Reading a nanobody interface with a Roadblock/LAMTOR2 domain

The target, a Roadblock/LAMTOR2 domain-containing protein from Parapedobacter: MKNQDDMKAFLENINELVFVVCEANGGAFTAIEGNLGLIAMGDSEESLHTAIREQVNTFFKGKFSGIVRVRTFTDTVLSITPRP

The starting nanobody: QVQLVESGGGSVQAGGSLRLSCAASGRIGSNYFMAWFRQAPGKERENVAVIKWSSGRTYYAESVKGRFTISRDNAKNTVYLQMNSLKPEDTAVYYCAAIDIPSSTKTIDDIKVYWGQGTQVTVSS

Backbone model:
């Protein structure tokens, strides 16, 4: 096993994180960053974004340099009734 | 423990191609990346390419984009690096790595990295 500098070299290529947001039952939001496995939750968009920032800063020990994209998918269900 | 065995290194003239292989054995976990690093004489080790094992999503260093391709074979637990249009600047020892991110991970200090022994790639003018 090499030292911590080798681990830092791996992470230098990670300068963009994408969180995909899903609305859970009951209106809660869960955001998942699929490459590193980061998970953030919130009861509102504001609390979710705060949780995302905290999770990123915790994981990278305050050393992340780059952007975080938050992508949200929303479904709208339309019921189609057959016509007589 | 995870064991990584690289193969496929060698000497080639500039403009040529090589394909590196890295066979993994042992248990890595469910959330991990496979990666290639290289180290040229007198330089620090640098990441060349990364693949997220579960999704197949790939990342490349700018210096190799368009020339190198990382890929995987799930059935063989093997990762590959196809190196095309090789330049003398690509001369280095190439290392395979497995980067395990357990579900208990809280910080980058919790990541486990497993390294292969390295394979020499020499590109002559």
């Amino acid at each position: 096993m090499k030292n911590q500098d080798d681990m830092k070299a791996f992470l230098e290529n990670i300068n963009e994180l994408v969180f995909v947001v899903c609305e859970a039952n009951g209106g809660a939001f869960t955001a998942i960053e699929g490459n590193l496995g980061l998970i953030a939750m919130g009861d509102s968009e504001e609390s979710l974004h705060t949780a995302i920032r905290e999770q990123v800063n915790t994981f990278f020990k305050g050393k992340f340099s780059g952007i975080v994209r938050v992508r949200t998918f929303t479904d709208t269900v339309l019921s189609i009734t057959p016509r007589p | 423990q995870v064991q990584l065995v690289e193969s496929g290194g060698g000497s080639v003239q500039a403009g040529g191609s090589l394909r590196l292989s890295c066979a993994a054995s042992g248990r890595i976990g469910s959330n991990y990346f496979m990666a290639w690093f290289r180290q040229a004489p007198g330089k620090e080790r640098e990441n060349v390419a990364v693949i997220k094992w579960s999704s197949g999503r790939t990342y490349y260093a700018e210096s190799v984009k368009g020339r190198f391709t990382i890929s995987r074979d799930n059935a063989k637990n093997t990762v590959y690096l196809q190196m095309n249009s090789l330049k003398p600047e690509d001369t280095a020892v190439y290392y395979c790595a497995a980067i395990d991110i357990p579900s208990s991970t809280k910080t980058i200090d919790d990541i486990k990295v497993y390294w292969g022994q390295g394979t020499q790639v020499t590109v002559s003018s």

The site includes a helical stretch of the target bearing Asp6, Met7, Phe10, Leu11 and Asn13, a loop bearing Gly34, Asn35 and Leu36, and a helix end around Phe59 and Lys61. The nanobody meets it with its framework and all three binding loops, CDR1 to CDR3. Numbering is sequential along each chain. All structures and outcomes here are computer predictions, and real binding may differ.

Each trial edits the running best, initially the starting nanobody, and is compared with it.

Would V50I, in CDR2, improve, impair or maintain predicted binding? It likely maintains it. The binder's Val50 rests against the target's Phe10, whereas the slightly longer isoleucine only grazes the target's Asn13. The binder's Ile108 picks up a contact with Phe10, perhaps compensating. The edit is not kept.

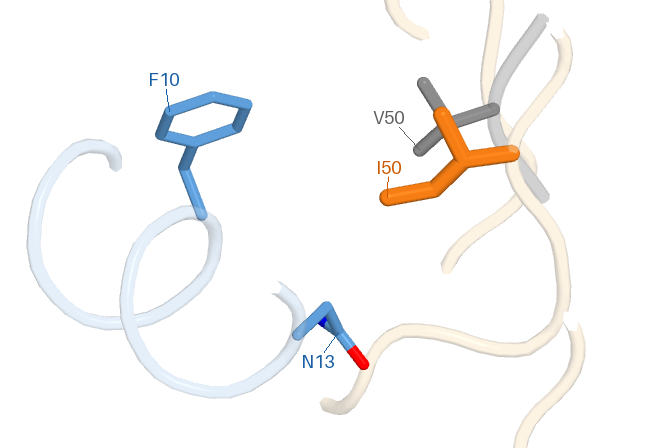
V50I beside the target's Phe10 and Asn13, with the old side chain gray, the new one orange and target residues blue. Here and below, any dashes link polar atoms that lie close in one sampled model; the text counts only contacts that most of the models share.

Does the variant with D109F and I111V, both in CDR3, lose predicted affinity? Yes, it does. The binder's Asp109 forms a salt bridge with the target's Lys61, and Ile111 lies against the target's Met7 and Phe59. Phenylalanine cannot pair with a charge and valine has less reach, but the variant cannot be placed reliably, and either edit could be responsible.

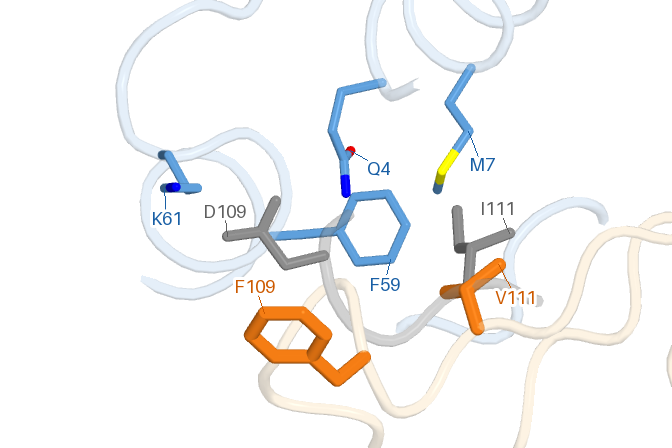
D109F and I111V, overlaid on the earlier pose, near the target's Met7, Phe59 and Lys61.

Is predicted binding preserved, improved or reduced following F33E in CDR1 and K52Y in CDR2? It is reduced. The binder's Phe33 touches the target's Phe10, Asn35 and Leu36, while Lys52 hydrogen-bonds to the backbone of the target's Gly34. A charge on that largely oily patch could be costly, as could losing the lysine's bond. No dependable structure emerges to tell us more.

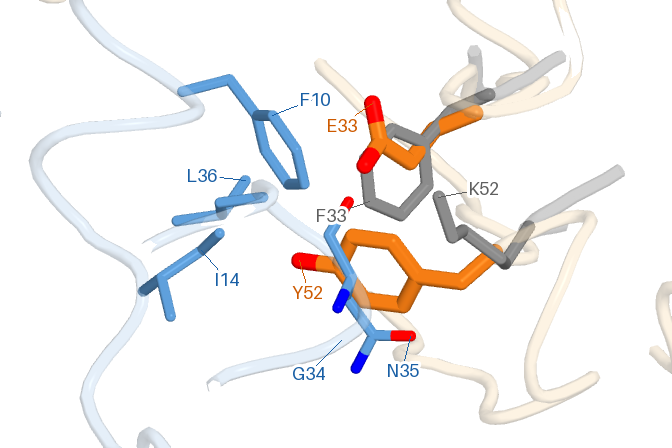
F33E and K52Y near the target's Phe10, Gly34, Asn35 and Leu36.

In what direction, if any, would F33Q with I108W move predicted binding? Downward. The binder's Ile108, in CDR3, nestles among the target's Leu11, Phe59 and Phe60 and shares a backbone hydrogen bond with Phe59. Tryptophan may be too bulky there, or glutamine too polar to replace Phe33. The variant's position is uncertain.

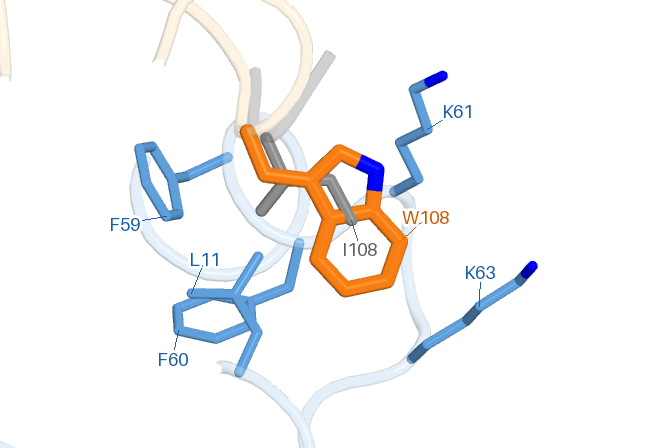
I108W near the target's Leu11, Phe59, Phe60 and Lys61.

Would F33V alone improve, impair or maintain predicted binding? It likely impairs it, leaving no trustworthy model of the complex. Valine is hydrophobic but short, which suggests that the binder needs the ring's breadth to span the target's Phe10, Asn35 and Leu36.

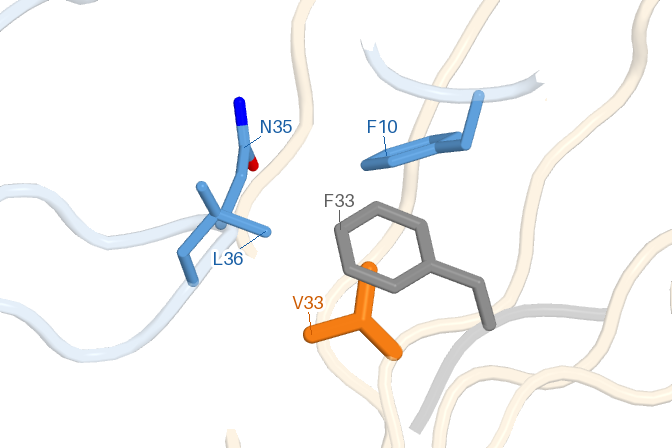
F33V beside the target's Phe10, Asn35 and Leu36.

Does the variant with T107S and I108Y, both in CDR3, lose predicted affinity? Yes, affinity is expected to fall. The binder's Thr107 leans on the target's Thr58 and Lys61, and serine lacks its methyl group. Tyrosine, meanwhile, brings a ring to Ile108's place by the target's Phe59. The new arrangement is unresolved, and this trial cannot separate the edits.

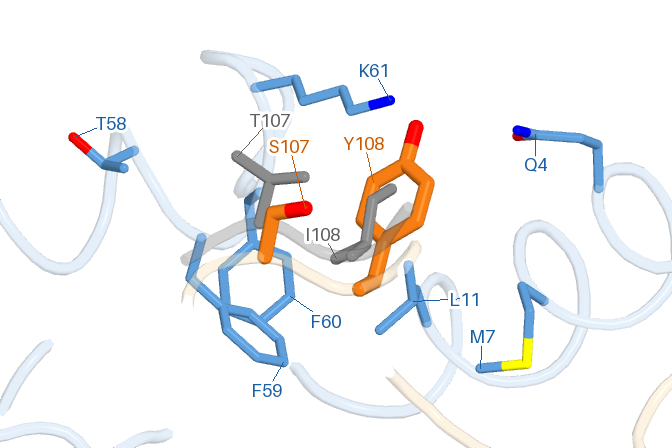
T107S and I108Y near the target's Leu11, Thr58, Phe59 and Lys61.

Is predicted binding preserved, improved or reduced following I108Y and V113D, both in CDR3? It is improved. The binder's Tyr108 retains isoleucine's contacts and backbone bond, and also reaches the target's Met7 and Lys61. Val113 lay against Met7, whereas Asp113 only brushes the target's Lys2. In CDR2, Ser55 gains a hydrogen bond to the target's Asn35, and Tyr59 gains one to the backbone of the target's Glu16.

The ring seems to fill the site more fully, yet I108Y lost ground alongside T107S, so it cannot take sole credit. Both edits enter the running best.

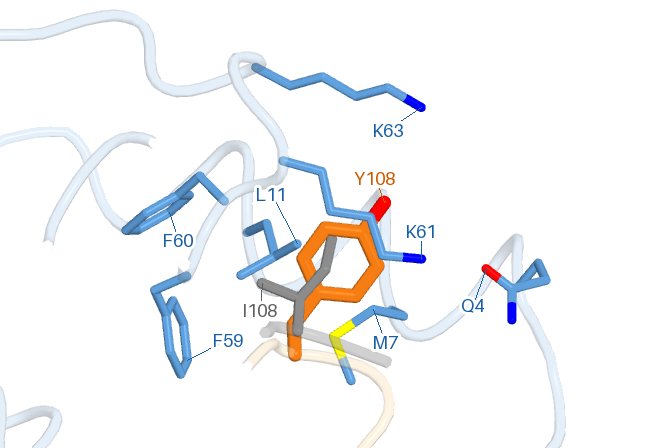
I108Y among the target's Met7, Leu11, Phe59, Phe60 and Lys61.

In what direction, if any, would V50F with D109K move predicted binding? Sharply downward, with no reliable placement. Lysine replaces the binder's salt bridge to the target's Lys61 with a like charge, and phenylalanine may crowd the target's Phe10 where valine fitted. Either or both could matter.

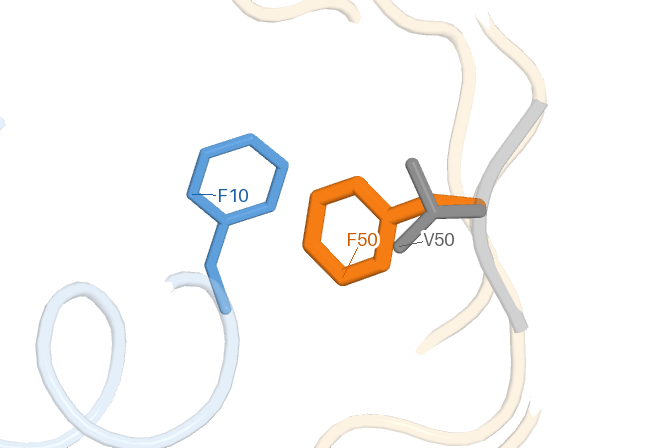
V50F, overlaid on the earlier pose, beside the target's Phe10.

Would D113T improve, impair or maintain predicted binding? It likely impairs it. The binder's Asp113 makes only glancing contact with the target's Lys2, so contacts hardly explain the result, and the variant's structure is uncertain. A negative charge may suit the nearby lysine and the start of the target's chain.

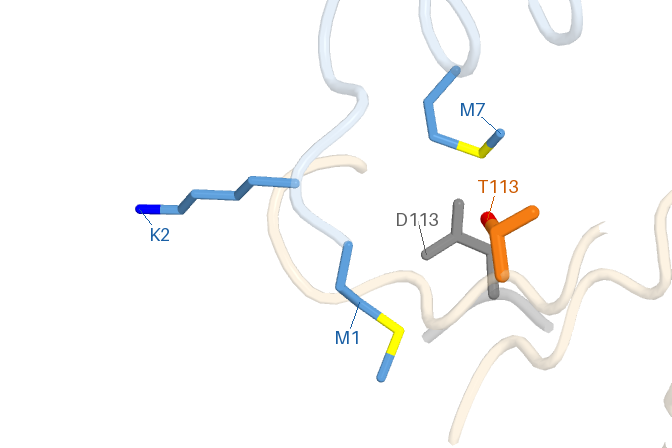
D113T near the target's Met1, Lys2 and Met7.

Does V50I, now made alongside Tyr108 and Asp113, cost predicted affinity? No, the design is expected to gain affinity. This time the binder's Ile50 keeps valine's contact with the target's Phe10 and adds the target's Asn13, while Lys52 regains its bond to the target's Gly34 backbone. An edit that was neutral earlier evidently depends on its surroundings. It joins the running best.

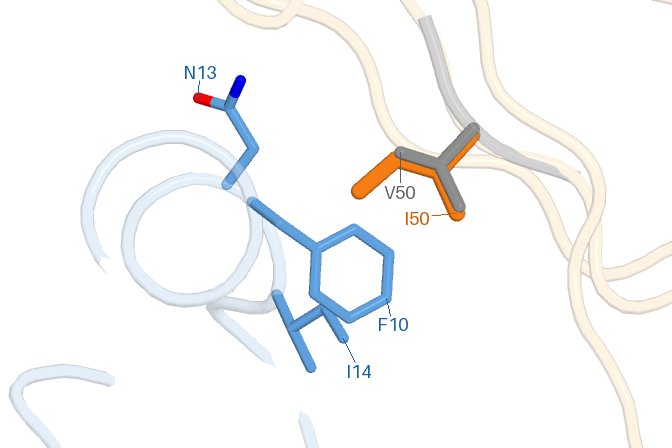
V50I beside the target's Phe10, Asn13 and Ile14.

Is predicted binding preserved, improved or reduced following Y108K? It is greatly reduced. In the running best, the binder's Tyr108 touches the target's Met7, Leu11, Phe59, Phe60 and Lys61, and hydrogen-bonds to its Lys63. Lysine yields no credible complex, plausibly because it trades a broad ring for a positive charge beside the target's own lysines.

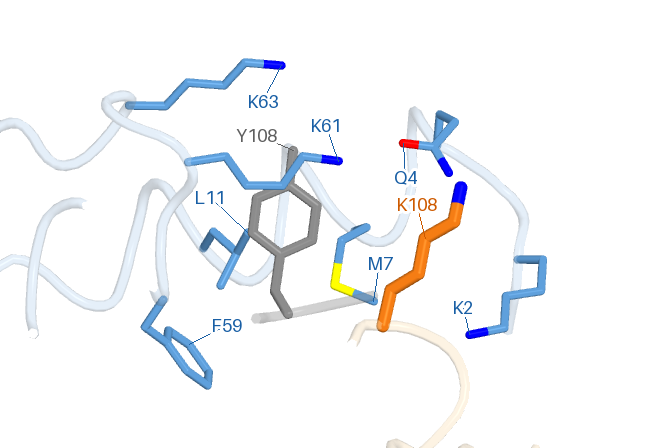
Y108K, overlaid on the earlier pose, near the target's Met7, Phe59, Lys61 and Lys63.

In what direction, if any, would Y108I with D113I move predicted binding? Steeply downward. The binder's Ile108 keeps the backbone bond to the target's Phe59 but loses the target's Met7 and Lys63. Ile113 touches Met7, whereas Asp113 had settled against the target's Met1. The result supports tyrosine and aspartate as a pair, without apportioning their value.

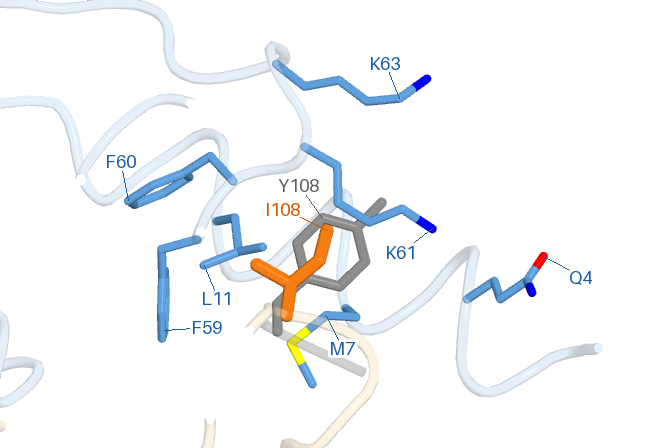
Y108I among the target's Met7, Leu11, Phe59, Phe60 and Lys63.

Would Y59L in CDR2 with Y108R improve, impair or maintain predicted binding? It likely impairs it severely, and the pose becomes uncertain. The binder's Tyr59 lies along the target's Asn13 and Ile14 and bonds to its Glu16 backbone, which a leucine side chain cannot do. Arginine at 108 would bring positive charge near the target's Lys61 and Lys63. Both are plausible causes.

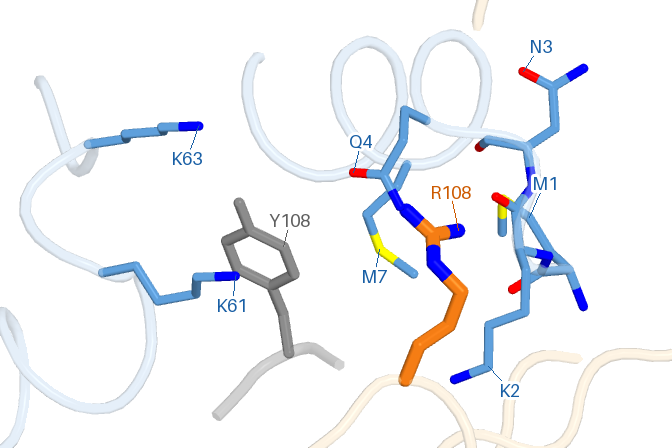
Y108R, overlaid on the earlier pose, near the target's Met7, Lys61 and Lys63.

Does the I111L variant, edited in CDR3, lose predicted affinity? No, it is expected to gain. The binder's Ile111 touches the target's Met7, while leucine instead meets the target's Phe59 and makes a backbone hydrogen bond with its Met1. The binder's Thr107 also reaches Phe59. The two side chains are the same size, so the different branching probably lets the loop settle better. Leu111 enters the running best.

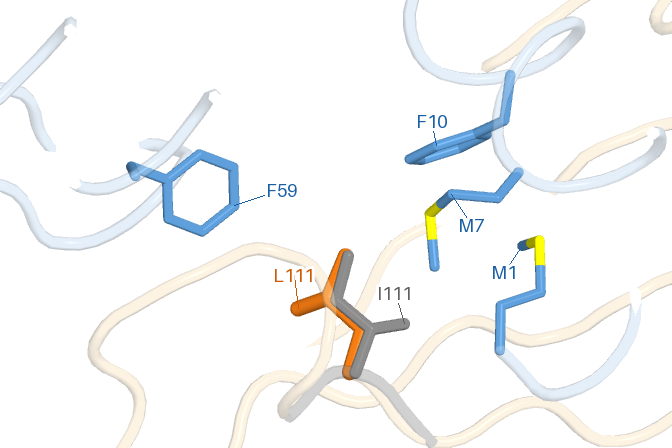
I111L near the target's Met1, Met7, Phe10 and Phe59.

Is predicted binding preserved, improved or reduced following Y59F? It is reduced. The binder's ring still touches the target's Asn13 and Ile14, and now Asn35, but the hydrogen bond to the target's Glu16 backbone goes with the hydroxyl. The binder's Ser55 also loses its bond to Asn35. The hydroxyl appears to help anchor CDR2.

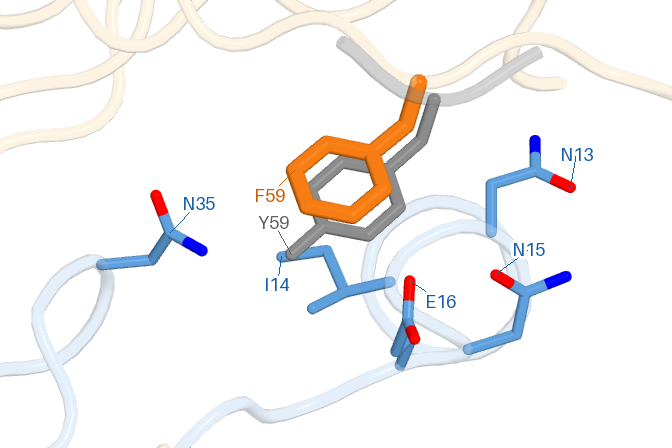
Y59F near the target's Asn13, Ile14, Glu16 and Asn35.

In what direction, if any, would L111R move predicted binding? Far downward. The binder's Arg111 touches the target's Met7 and bonds to its Asn3 backbone, but gives up leucine's links to the target's Met1 and Phe59. Some contacts form elsewhere, yet the binder's Lys52 and Tyr59 lose their bonds to the target's backbone. A long, charged side chain here seems to unsettle the wider interface.

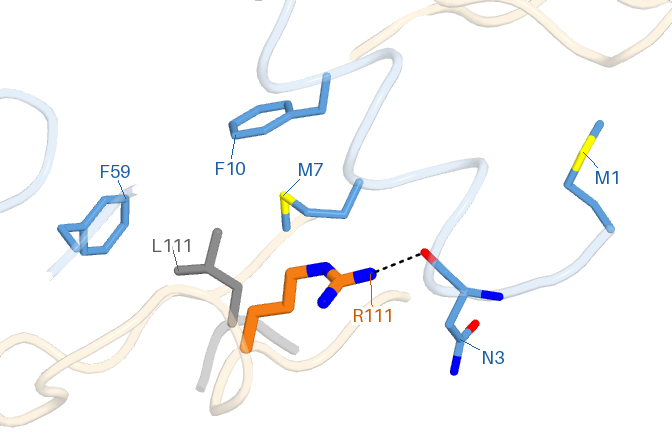
L111R near the target's Met1, Asn3, Met7 and Phe59.

Would F33V improve, impair or maintain predicted binding in the present running best? It likely impairs it greatly, again without a dependable structure. The binder's Phe33 still spans the target's Phe10, Asn35 and Leu36, and gains elsewhere apparently cannot replace that coverage.

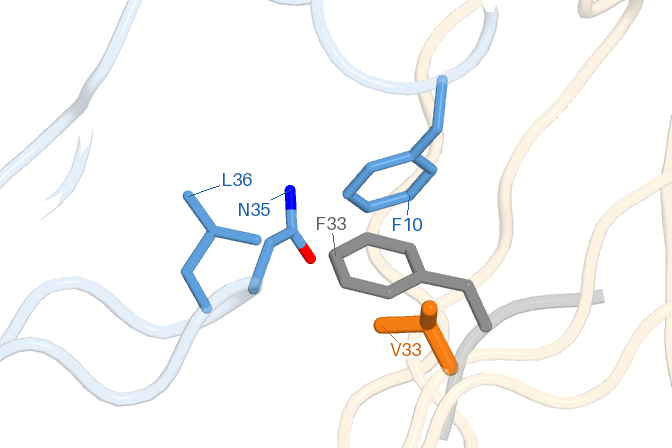
F33V next to the target's Phe10, Asn35 and Leu36.

Does the S55A variant, edited in CDR2, lose predicted affinity? Yes, it does. The binder's Ser55 hydrogen-bonds to the target's Asn35, which alanine only skims. Losing the hydroxyl is the likely cost, and serine stays.

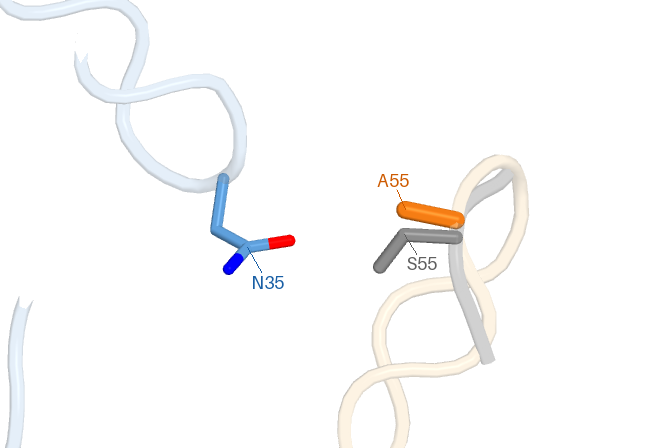
S55A beside the target's Asn35.

The best design overall carries V50I, I108Y, I111L and V113D. It is predicted to bind far better than the starting nanobody, and its interface is modelled with confidence.

Its sequence: QVQLVESGGGSVQAGGSLRLSCAASGRIGSNYFMAWFRQAPGKERENVAIIKWSSGRTYYAESVKGRFTISRDNAKNTVYLQMNSLKPEDTAVYYCAAIDIPSSTKTYDDLKDYWGQGTQVTVSS

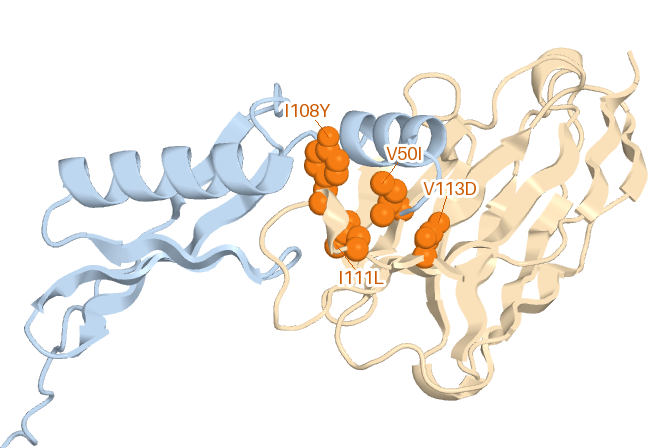
The final complex, with the target pale blue, the binder pale orange and side chains that differ from the start as orange spheres.

The predictions favor a binder that covers the target's hydrophobic residues with well-fitted side chains. Around the target's Phe10, that means the broad ring of Phe33 and a medium aliphatic residue, Ile50. Around the target's Phe59, it means Tyr108, with its backbone hydrogen bond, and Leu111.

They also favor polar partners for the surrounding residues: hydroxyls at Ser55 and Tyr59 for the target's Asn35 and Glu16 backbone, and aspartate at 113 near the start of the target's chain. Lys52, bonded to the target's Gly34 backbone, and Asp109, paired with its Lys61, look worth keeping, though neither was edited alone.

The predictions disfavor shrinking Phe33, removing either hydroxyl, and placing positive charge at binder positions 108 or 111. Bulky rings at 50 and 109, or tryptophan at 108, also fared poorly, but only in combination with other edits.